Engineer: The target is a universal stress protein from Oceanospirillaceae: MVPEIKTILYISDIEKGSRPAFRSAVSLATAHQARIVFLHVVEPLHTNAVNIVRNIIGRDELHALHQEGLEHIKATMRERIDRFWKEESLPDGQPLSPANLDYRVHEGIVWEEVQDTVEEVSADLIVMGCRRHHKLNTLGSIAHSILNHSHIPVHIVPL

The starting minibinder is: MKDLDEMLKDEDKAEEYFEAAVEGKNLEEVIKELYKKSKKHKKKYYLALFLFIYFLSRKLPKQ

Folding the sequences together gives this model.
């Protein structure tokens, strides 16, 4: 039985260097007439960092800071996705359709949020970039965790 | 703070900025300074403090 690819989950960091991964997702979506769901995951604040800051500024101020900060990140990611969408063209010169764009920003553990989103949108394929010699200091750590937990194919684009 | 504006626009610059800010310094002092500036000057220092907390979250287990 040949599997169908109808929904592609693109794991986005929305950086300029990640455009080859996005272009791969678009190319695959075009070839399969699939929709793309963008997912950006904001990792949670580590308990140790929370404790340090809470001791300095207090619980209520930390809560307010966290809420405002998340809203800022979400707004920033939406703006970057919209700009990224506007600047990219299909290989045949046809612009990407906004009606096919579904994007999500979630706070949580990356592999967990990815798996939850795969089930929620019934994704058939994950597309993501993987940096080998960049500032994250661990080549493929996010890709490694997604691969270890994924039950669907993962298309990894070297960046 | 010129480096602050650059840091808020570029995630790669943010990591470099915060790596330098914590090296050889008291983390409590950095947090207090950003918080104090956020009360006096601009909301951008409040957002910078939030981003610093996220940076710390990614680095603290390594100690």
């Amino acid at each position: 039985m040949v599997p169908e690819i109808k929904t592609i989950l693109y794991i986005s960091d929305i950086e300029k260097g990640s455009r080859p991964a996005f272009r791969s997702a678009v190319s695959l979506a075009t070839a399969h007439q699939a929709r793309i769901v963008f997912l950006h995951v904001v990792e949670p604040l580590h308990t140790n960092a929370v404790n340090i800051v809470r001791n300095i500024i207090g619980r209520d101020e930390l809560h307010a800071l966290h809420q405002e900060g998340l809203e800022h990140i979400k707004a920033t990611m939406r703006e970057r996705i919209d700009r990224f969408w506007k600047e990219e063209s299909l290989p045949d010169g046809q612009p990407l359709s906004p009606a096919n764009l579904d994007y999500r920003v979630h706070e949580g553990i990356v592999w967990e949020e990815v798996q939850d989103t795969v089930e929620e949108v019934s994704a058939d394929l994950i597309v993501m970039g993987c940096r080998r010699h960049h500032k994250l200091n661990t080549l493929g750590s996010i890709a490694h965790s997604i691969l270890n937990h994924s039950h669907i194919p993962v298309h990894i684009v070297p960046l | 703070m010129k480096d602050l504006d650059e840091m808020l626009k570029d995630e790669d610059k943010a990591e470099e900025y915060f790596e330098a800010a914590v090296e050889g310094k008291n983390l409590e002092e950095v947090i207090k300074e950003l918080y104090k500036k956020s009360k006096k000057h601009k909301k951008k220092y409040y957002l910078a403090l939030f981003l610093f907390i996220y940076f710390l979250s990614r680095k603290l287990p390594k100690q």

Where does it sit?

Analyst: Mainly against the target's helical stretch from Asn48 to Ile73 and the preceding loop, around Leu45 and His46. All structures and outcomes here are computed, not measured. Each step is compared with the template, the best design so far.

Engineer: Should I prioritize phenylalanine in place of both Tyr46 and Leu60 in the binder? Tyr46 hydrogen-bonds to target Glu61 and the Leu65 backbone; Leu60 contacts target Asn48 and Ala49.

Analyst: No particular reason; predicted binding is about unchanged, so the template stays. Phe46 lacks those hydrogen bonds but packs against target Ala64, Leu65 and Glu68, suggesting the hydroxyl is dispensable. Phe60 only grazes target His46.

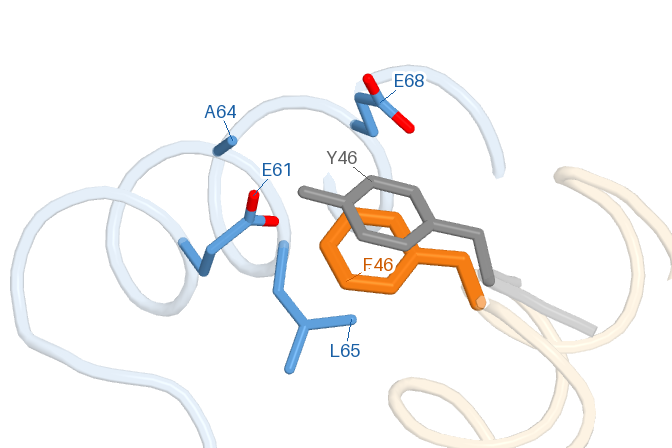
Phenylalanine in place of Tyr46 near target Glu61, Leu65 and Glu68, with the old side chain gray, the new orange and target residues blue. These views use one predicted model apiece and draw its polar contacts as dashes; the text counts only contacts that most of the models share.

Engineer: Threonine in place of Asp12, isoleucine in place of Ser57, histidine in place of Lys59: keep or toss? Only Ser57 makes steady contact, touching target Leu45 and hydrogen-bonding to the His46 backbone.

Analyst: Toss; predicted binding worsens, with no reliable pose. Losing that hydroxyl may contribute.

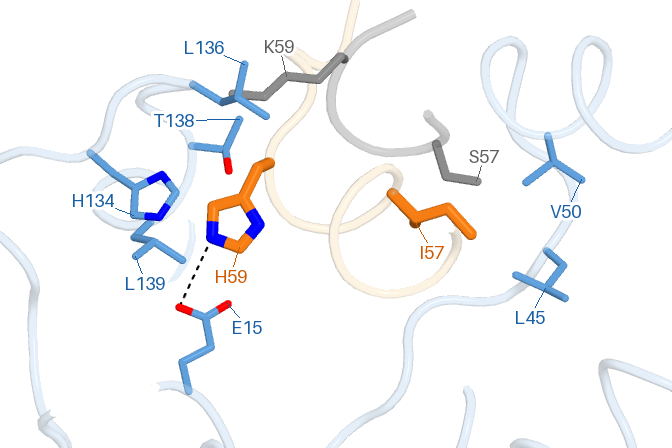
Isoleucine in place of Ser57 and histidine in place of Lys59, with target Glu15, Leu45 and Val50.

Engineer: With leucine in place of Tyr35 and phenylalanine in place of Ile53, would it lose grip? Tyr35 contacts target Ile57 and Glu61; Ile53 contacts target Leu45 and Val53.

Analyst: Yes, its predicted grip loosens, and its placement becomes uncertain. Leucine may reach too little, or phenylalanine crowd its neighbors.

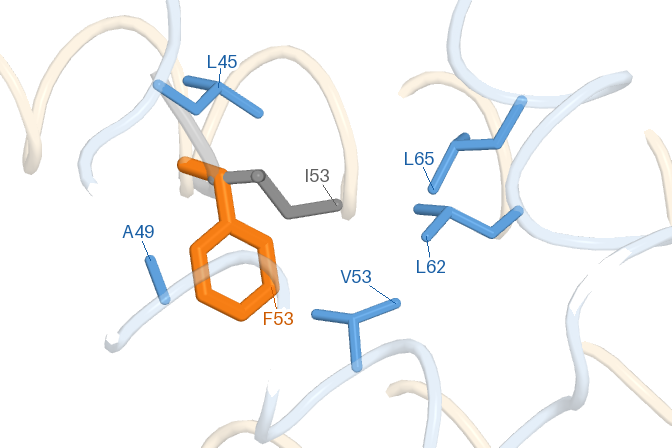
Phenylalanine in place of Ile53, with target Leu45, Ala49 and Val53.

Engineer: Do aspartate in place of Tyr54 and leucine in place of Ser57 damage the interface? Tyr54 covers target Val42 and Leu45; Ser57 holds the target's loop.

Analyst: Yes, modelled binding suffers, and no dependable pose emerges. A short carboxylate may suit that hydrophobic patch poorly, but Ser57's hydroxyl goes too.

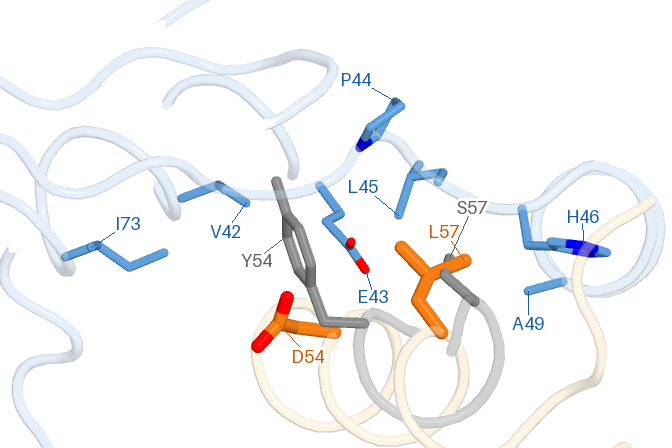
Aspartate in place of Tyr54 and leucine in place of Ser57, with target Val42, Leu45 and His46.

Engineer: Suppose we introduce histidine in place of Lys32, glutamate in place of Phe50 and tyrosine in place of Leu60. Lys32 touches target Ile56, Leu60 target Ala49, and Phe50 spans target Leu65, His66, Gly69, Leu70 and Ile73.

Analyst: Binding is predicted to weaken, leaving the pose unresolved. Burying a charge where the ring sat is a plausible cause.

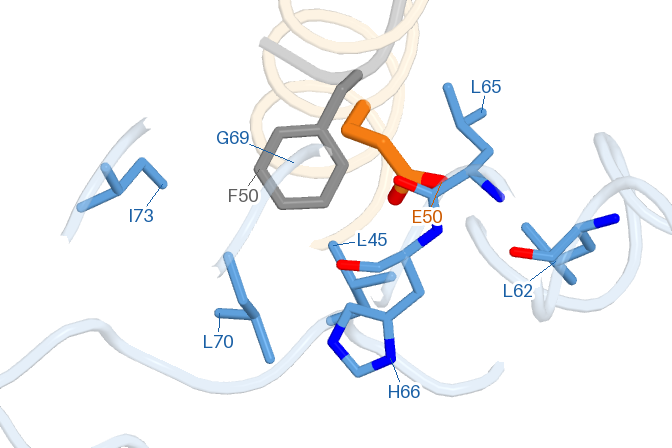
Glutamate in place of Phe50, overlaid on the template's pose, with target Leu65, Gly69 and Ile73.

Engineer: Would alanine in place of Asp12, leucine in place of Phe50 and histidine in place of Leu56 improve our hit? Of these, only Phe50 packs substantially; Leu56 brushes target Ala49.

Analyst: No, a predicted setback, without a trustworthy pose. Glycine leaves room on the target helix that leucine may underfill, though the mutations aren't separated.

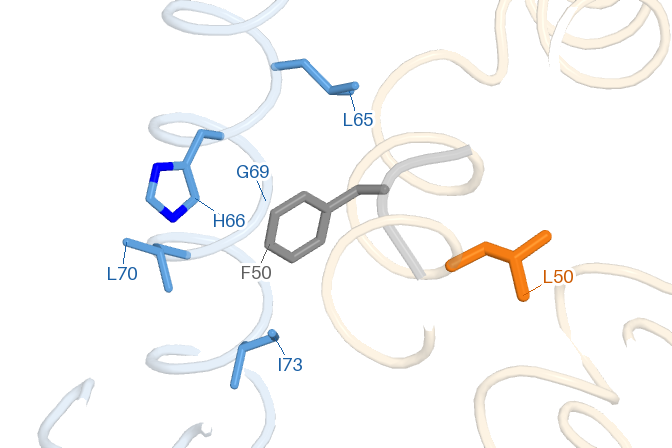
Leucine in place of Phe50, overlaid on the template's pose, with target His66, Gly69 and Ile73.

Engineer: Should I prioritize arginine in place of Lys39 with tryptophan in place of Ser57? Lys39 grazes target Glu61; Ser57 bonds to the target backbone.

Analyst: No, deprioritize it; predicted binding falls and the pose is unclear. Every bulky replacement at 57 so far accompanies a loss, suggesting limited room.

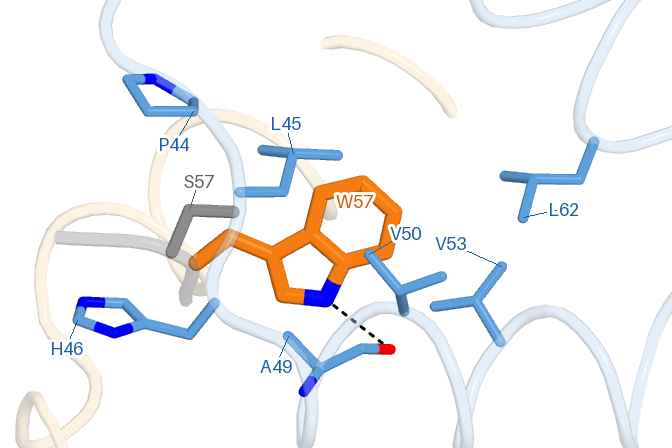
Tryptophan in place of Ser57, with target Leu45, His46 and Ala49.

Engineer: Asparagine in place of Asp12, glycine in place of Lys13, isoleucine in place of Lys43: keep or toss? Only Lys43 engages, pairing with target Glu68.

Analyst: Toss; computed binding worsens, with no settled pose. Isoleucine cannot form that salt bridge, and glycine may destabilize the binder's helix.

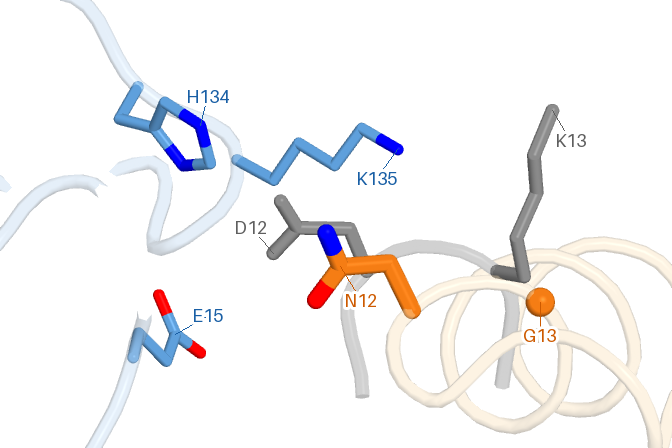
Asparagine in place of Asp12 and glycine in place of Lys13, overlaid on the template's pose, with target Glu15, His134 and Lys135.

Engineer: Would it lose grip with alanine in place of Met7 and proline in place of Leu27? Neither steadily touches the target.

Analyst: No, its predicted grip tightens greatly, and this becomes the template. Neither new residue makes steady contact. Binder Ile53 gains target Ala49 and binder Tyr46 loses its backbone hydrogen bond, which hardly explains the gain. An effect on the binder's fold is possible.

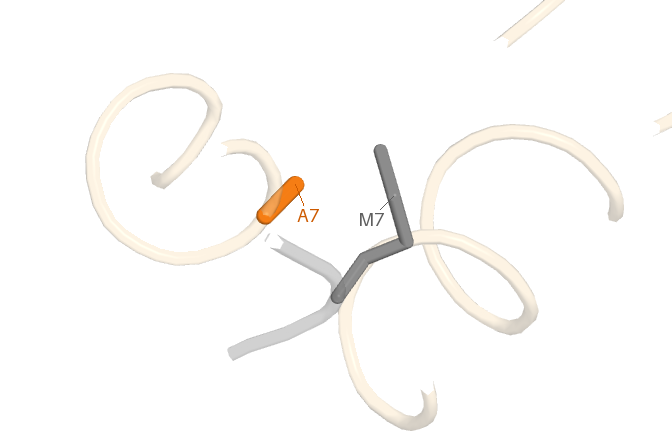
Alanine in place of Met7, with no target residue close enough to draw.

Engineer: Do lysine in place of Ile31 and methionine in place of Leu60 damage the interface? Ile31 rests on target Val53 and Ile56, Leu60 now on target His46.

Analyst: Yes, predicted binding suffers badly, and no convincing pose remains. I suspect the charge against those hydrocarbon side chains, though methionine isn't cleared.

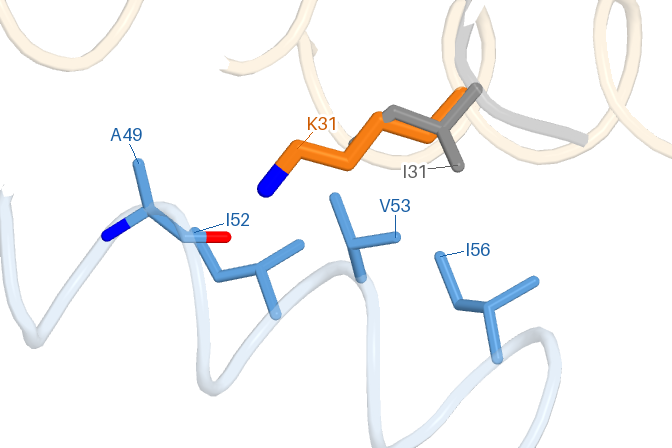
Lysine in place of Ile31, overlaid on the template's pose, with target Ile52, Val53 and Ile56.

Engineer: Suppose we introduce glutamate in place of Asp5, which has no steady contact, and glutamine in place of Leu47, which meets target His72.

Analyst: Binding is expected to weaken. Gln47 keeps that contact and adds a hydrogen bond to it, while binder Ile53 loses target Ala49. The new bond may not repay stripping water from an amide.

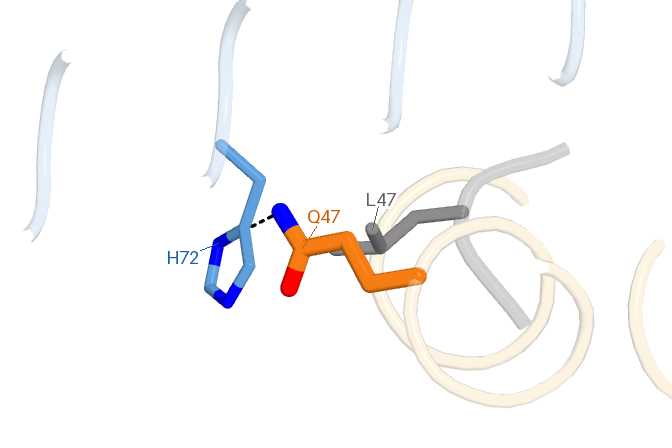
Glutamine in place of Leu47, with target His72.

Engineer: Would tryptophan in place of Phe50, threonine in place of Ser57 and asparagine in place of Pro61 improve our hit? Phe50 lies over target Gly69, Ser57 bonds to target His46, and Pro61 skims that histidine.

Analyst: Yes, a predicted improvement, and the new template. Trp50 keeps the packing and hydrogen-bonds to target His66. Thr57 retains the backbone bond and touches target Leu45, while Asn61 hydrogen-bonds to target Glu43. The pose shifts, pairing binder Glu11 with target Arg83. Adding polar bonds while preserving packing may explain it, but no mutation earns sole credit.

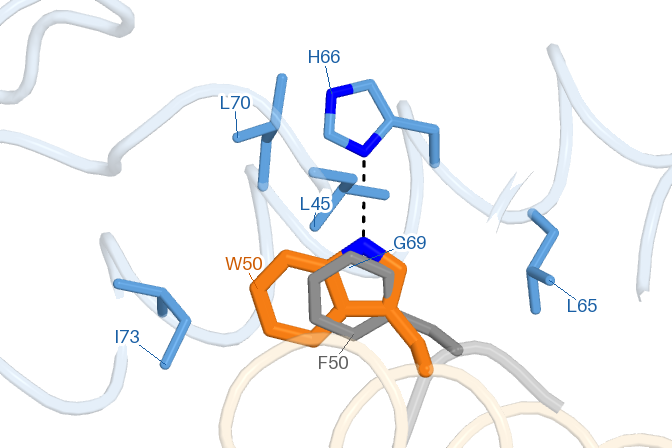
Tryptophan in place of Phe50, with target Leu65, His66, Gly69 and Ile73.

Engineer: Should I prioritize alanine in place of Leu51, leucine in place of Ile53 and phenylalanine in place of Tyr54? Leu51 grazes target His72, Ile53 contacts target Leu45 and Val53, and Tyr54 now hydrogen-bonds to target His40 and packs around Val42.

Analyst: No particular reason; predicted binding is similar, so the template stands. In a shifted pose, Leu53 adds target Ala49 and Val50, Phe54 lacks the hydrogen bond, and binder Glu11 leaves target Arg80. Gains and losses may cancel.

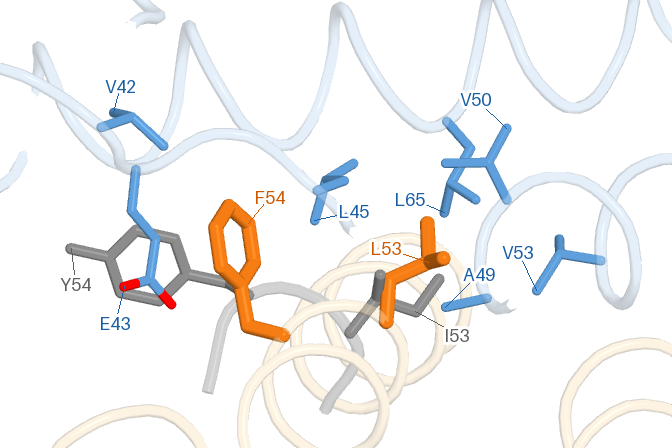
Leucine in place of Ile53 and phenylalanine in place of Tyr54, with target Val42, Leu45 and Val53.

Engineer: From those same contacts, leucine in place of Ile53 with arginine in place of Tyr54: keep or toss?

Analyst: Either; modelled binding barely changes, and the template remains. Leu53 adds target Ala49, while Arg54 only skims target Val42, Glu43 and Leu45. Apparently the ring isn't essential.

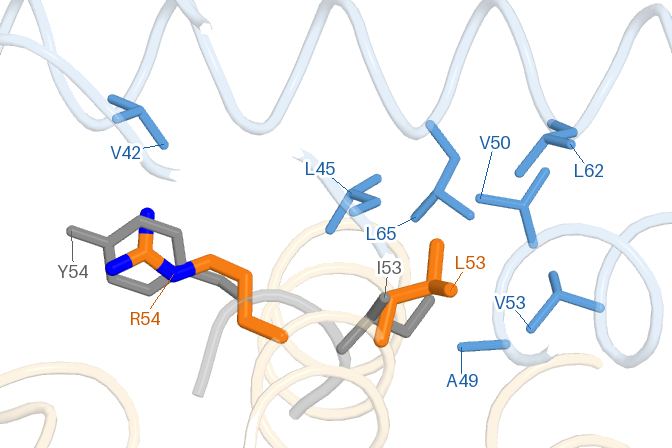
Leucine in place of Ile53 and arginine in place of Tyr54, with target Val42, Leu45 and Ala49.

Engineer: Would it lose grip with glutamate in place of Asp12, arginine in place of Tyr46 and leucine in place of Ile53? Asp12 now pairs with target Arg80, Tyr46 bonds to target Glu61, and Ile53 contacts target Leu45 and Val53.

Analyst: No, its predicted grip tightens, making this the template. Arg46 forms salt bridges with target Glu61 and Glu68, Glu12 adds packing to its Arg80 bridge, and Leu53 keeps only target Val53. Charge matching seems the likeliest reason, since Leu53 accompanied no gain earlier.

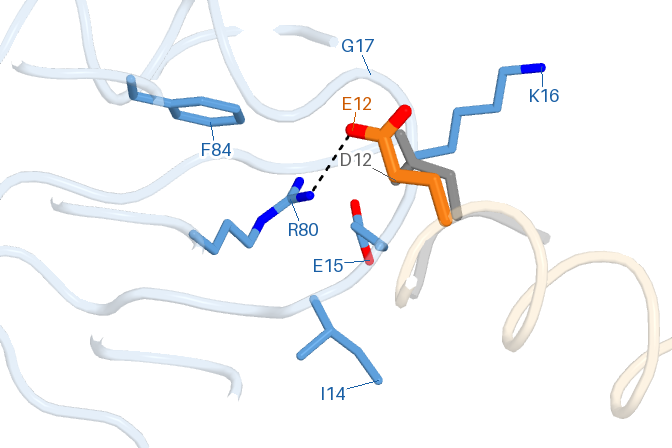
Glutamate in place of Asp12, with target Lys16 and Arg80.

Engineer: Do tryptophan in place of both Glu12 and Lys32, and histidine in place of Asn61, damage the interface? They contact target Arg80, Ile56 and Glu43, respectively.

Analyst: Yes, predicted binding suffers severely, so they are dropped. Trp32 and His61 keep those contacts. Trp12 bonds to the target's Ile14 backbone but forfeits the Arg80 salt bridge, and binder Glu11 loses target Arg83. The lost charge pairs probably matter.

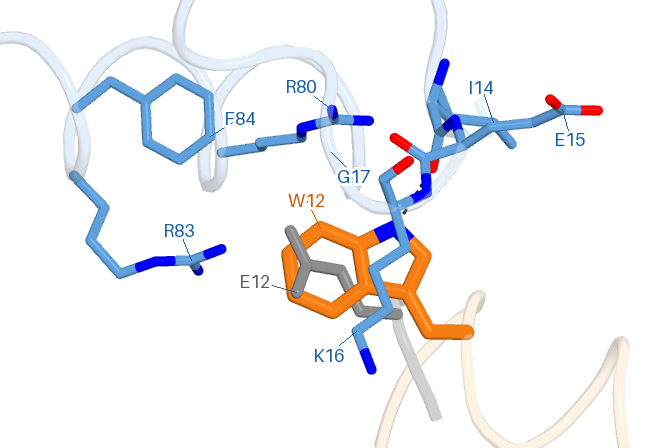
Tryptophan in place of Glu12, with target Ile14, Lys16, Arg80 and Arg83.

Engineer: Which design is best overall?

Analyst: The one carrying Ala7, Glu12, Pro27, Arg46, Trp50, Leu53, Thr57 and Asn61, predicted to bind far better than the start: MKDLDEALKDEEKAEEYFEAAVEGKNPEEVIKELYKKSKKHKKKYRLALWLFLYFLTRKLNKQ

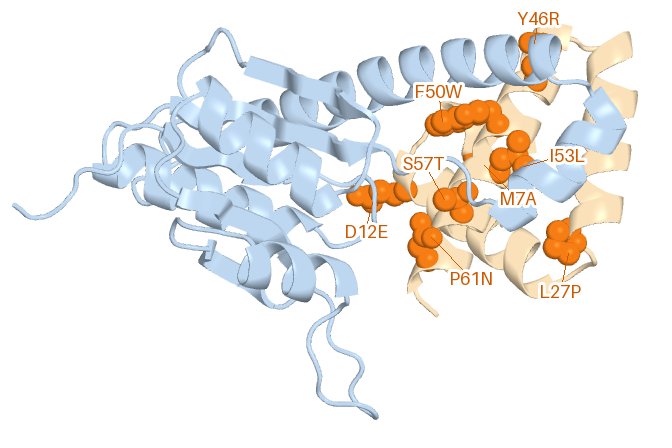
The final complex, target pale blue and binder pale orange, with side chains changed from the start as orange spheres.

Engineer: What does this target want?

Analyst: The predictions favor a large aromatic at binder position 50 over target Gly69, a small hydroxyl residue at 57 for the target's His46 backbone, and aliphatic residues at 31, 47 and 53. Around them, they favor arginine at 46 between target Glu61 and Glu68, acids at 11 and 12 facing target Arg80 and Arg83, and a hydrogen-bond donor at 61 for target Glu43. Ala7 and Pro27 are worth keeping together, though unexplained. Avoid charge at 31 or 50, bulk at 57, and trading salt bridges for bulk, remembering that these lessons come from combined mutations.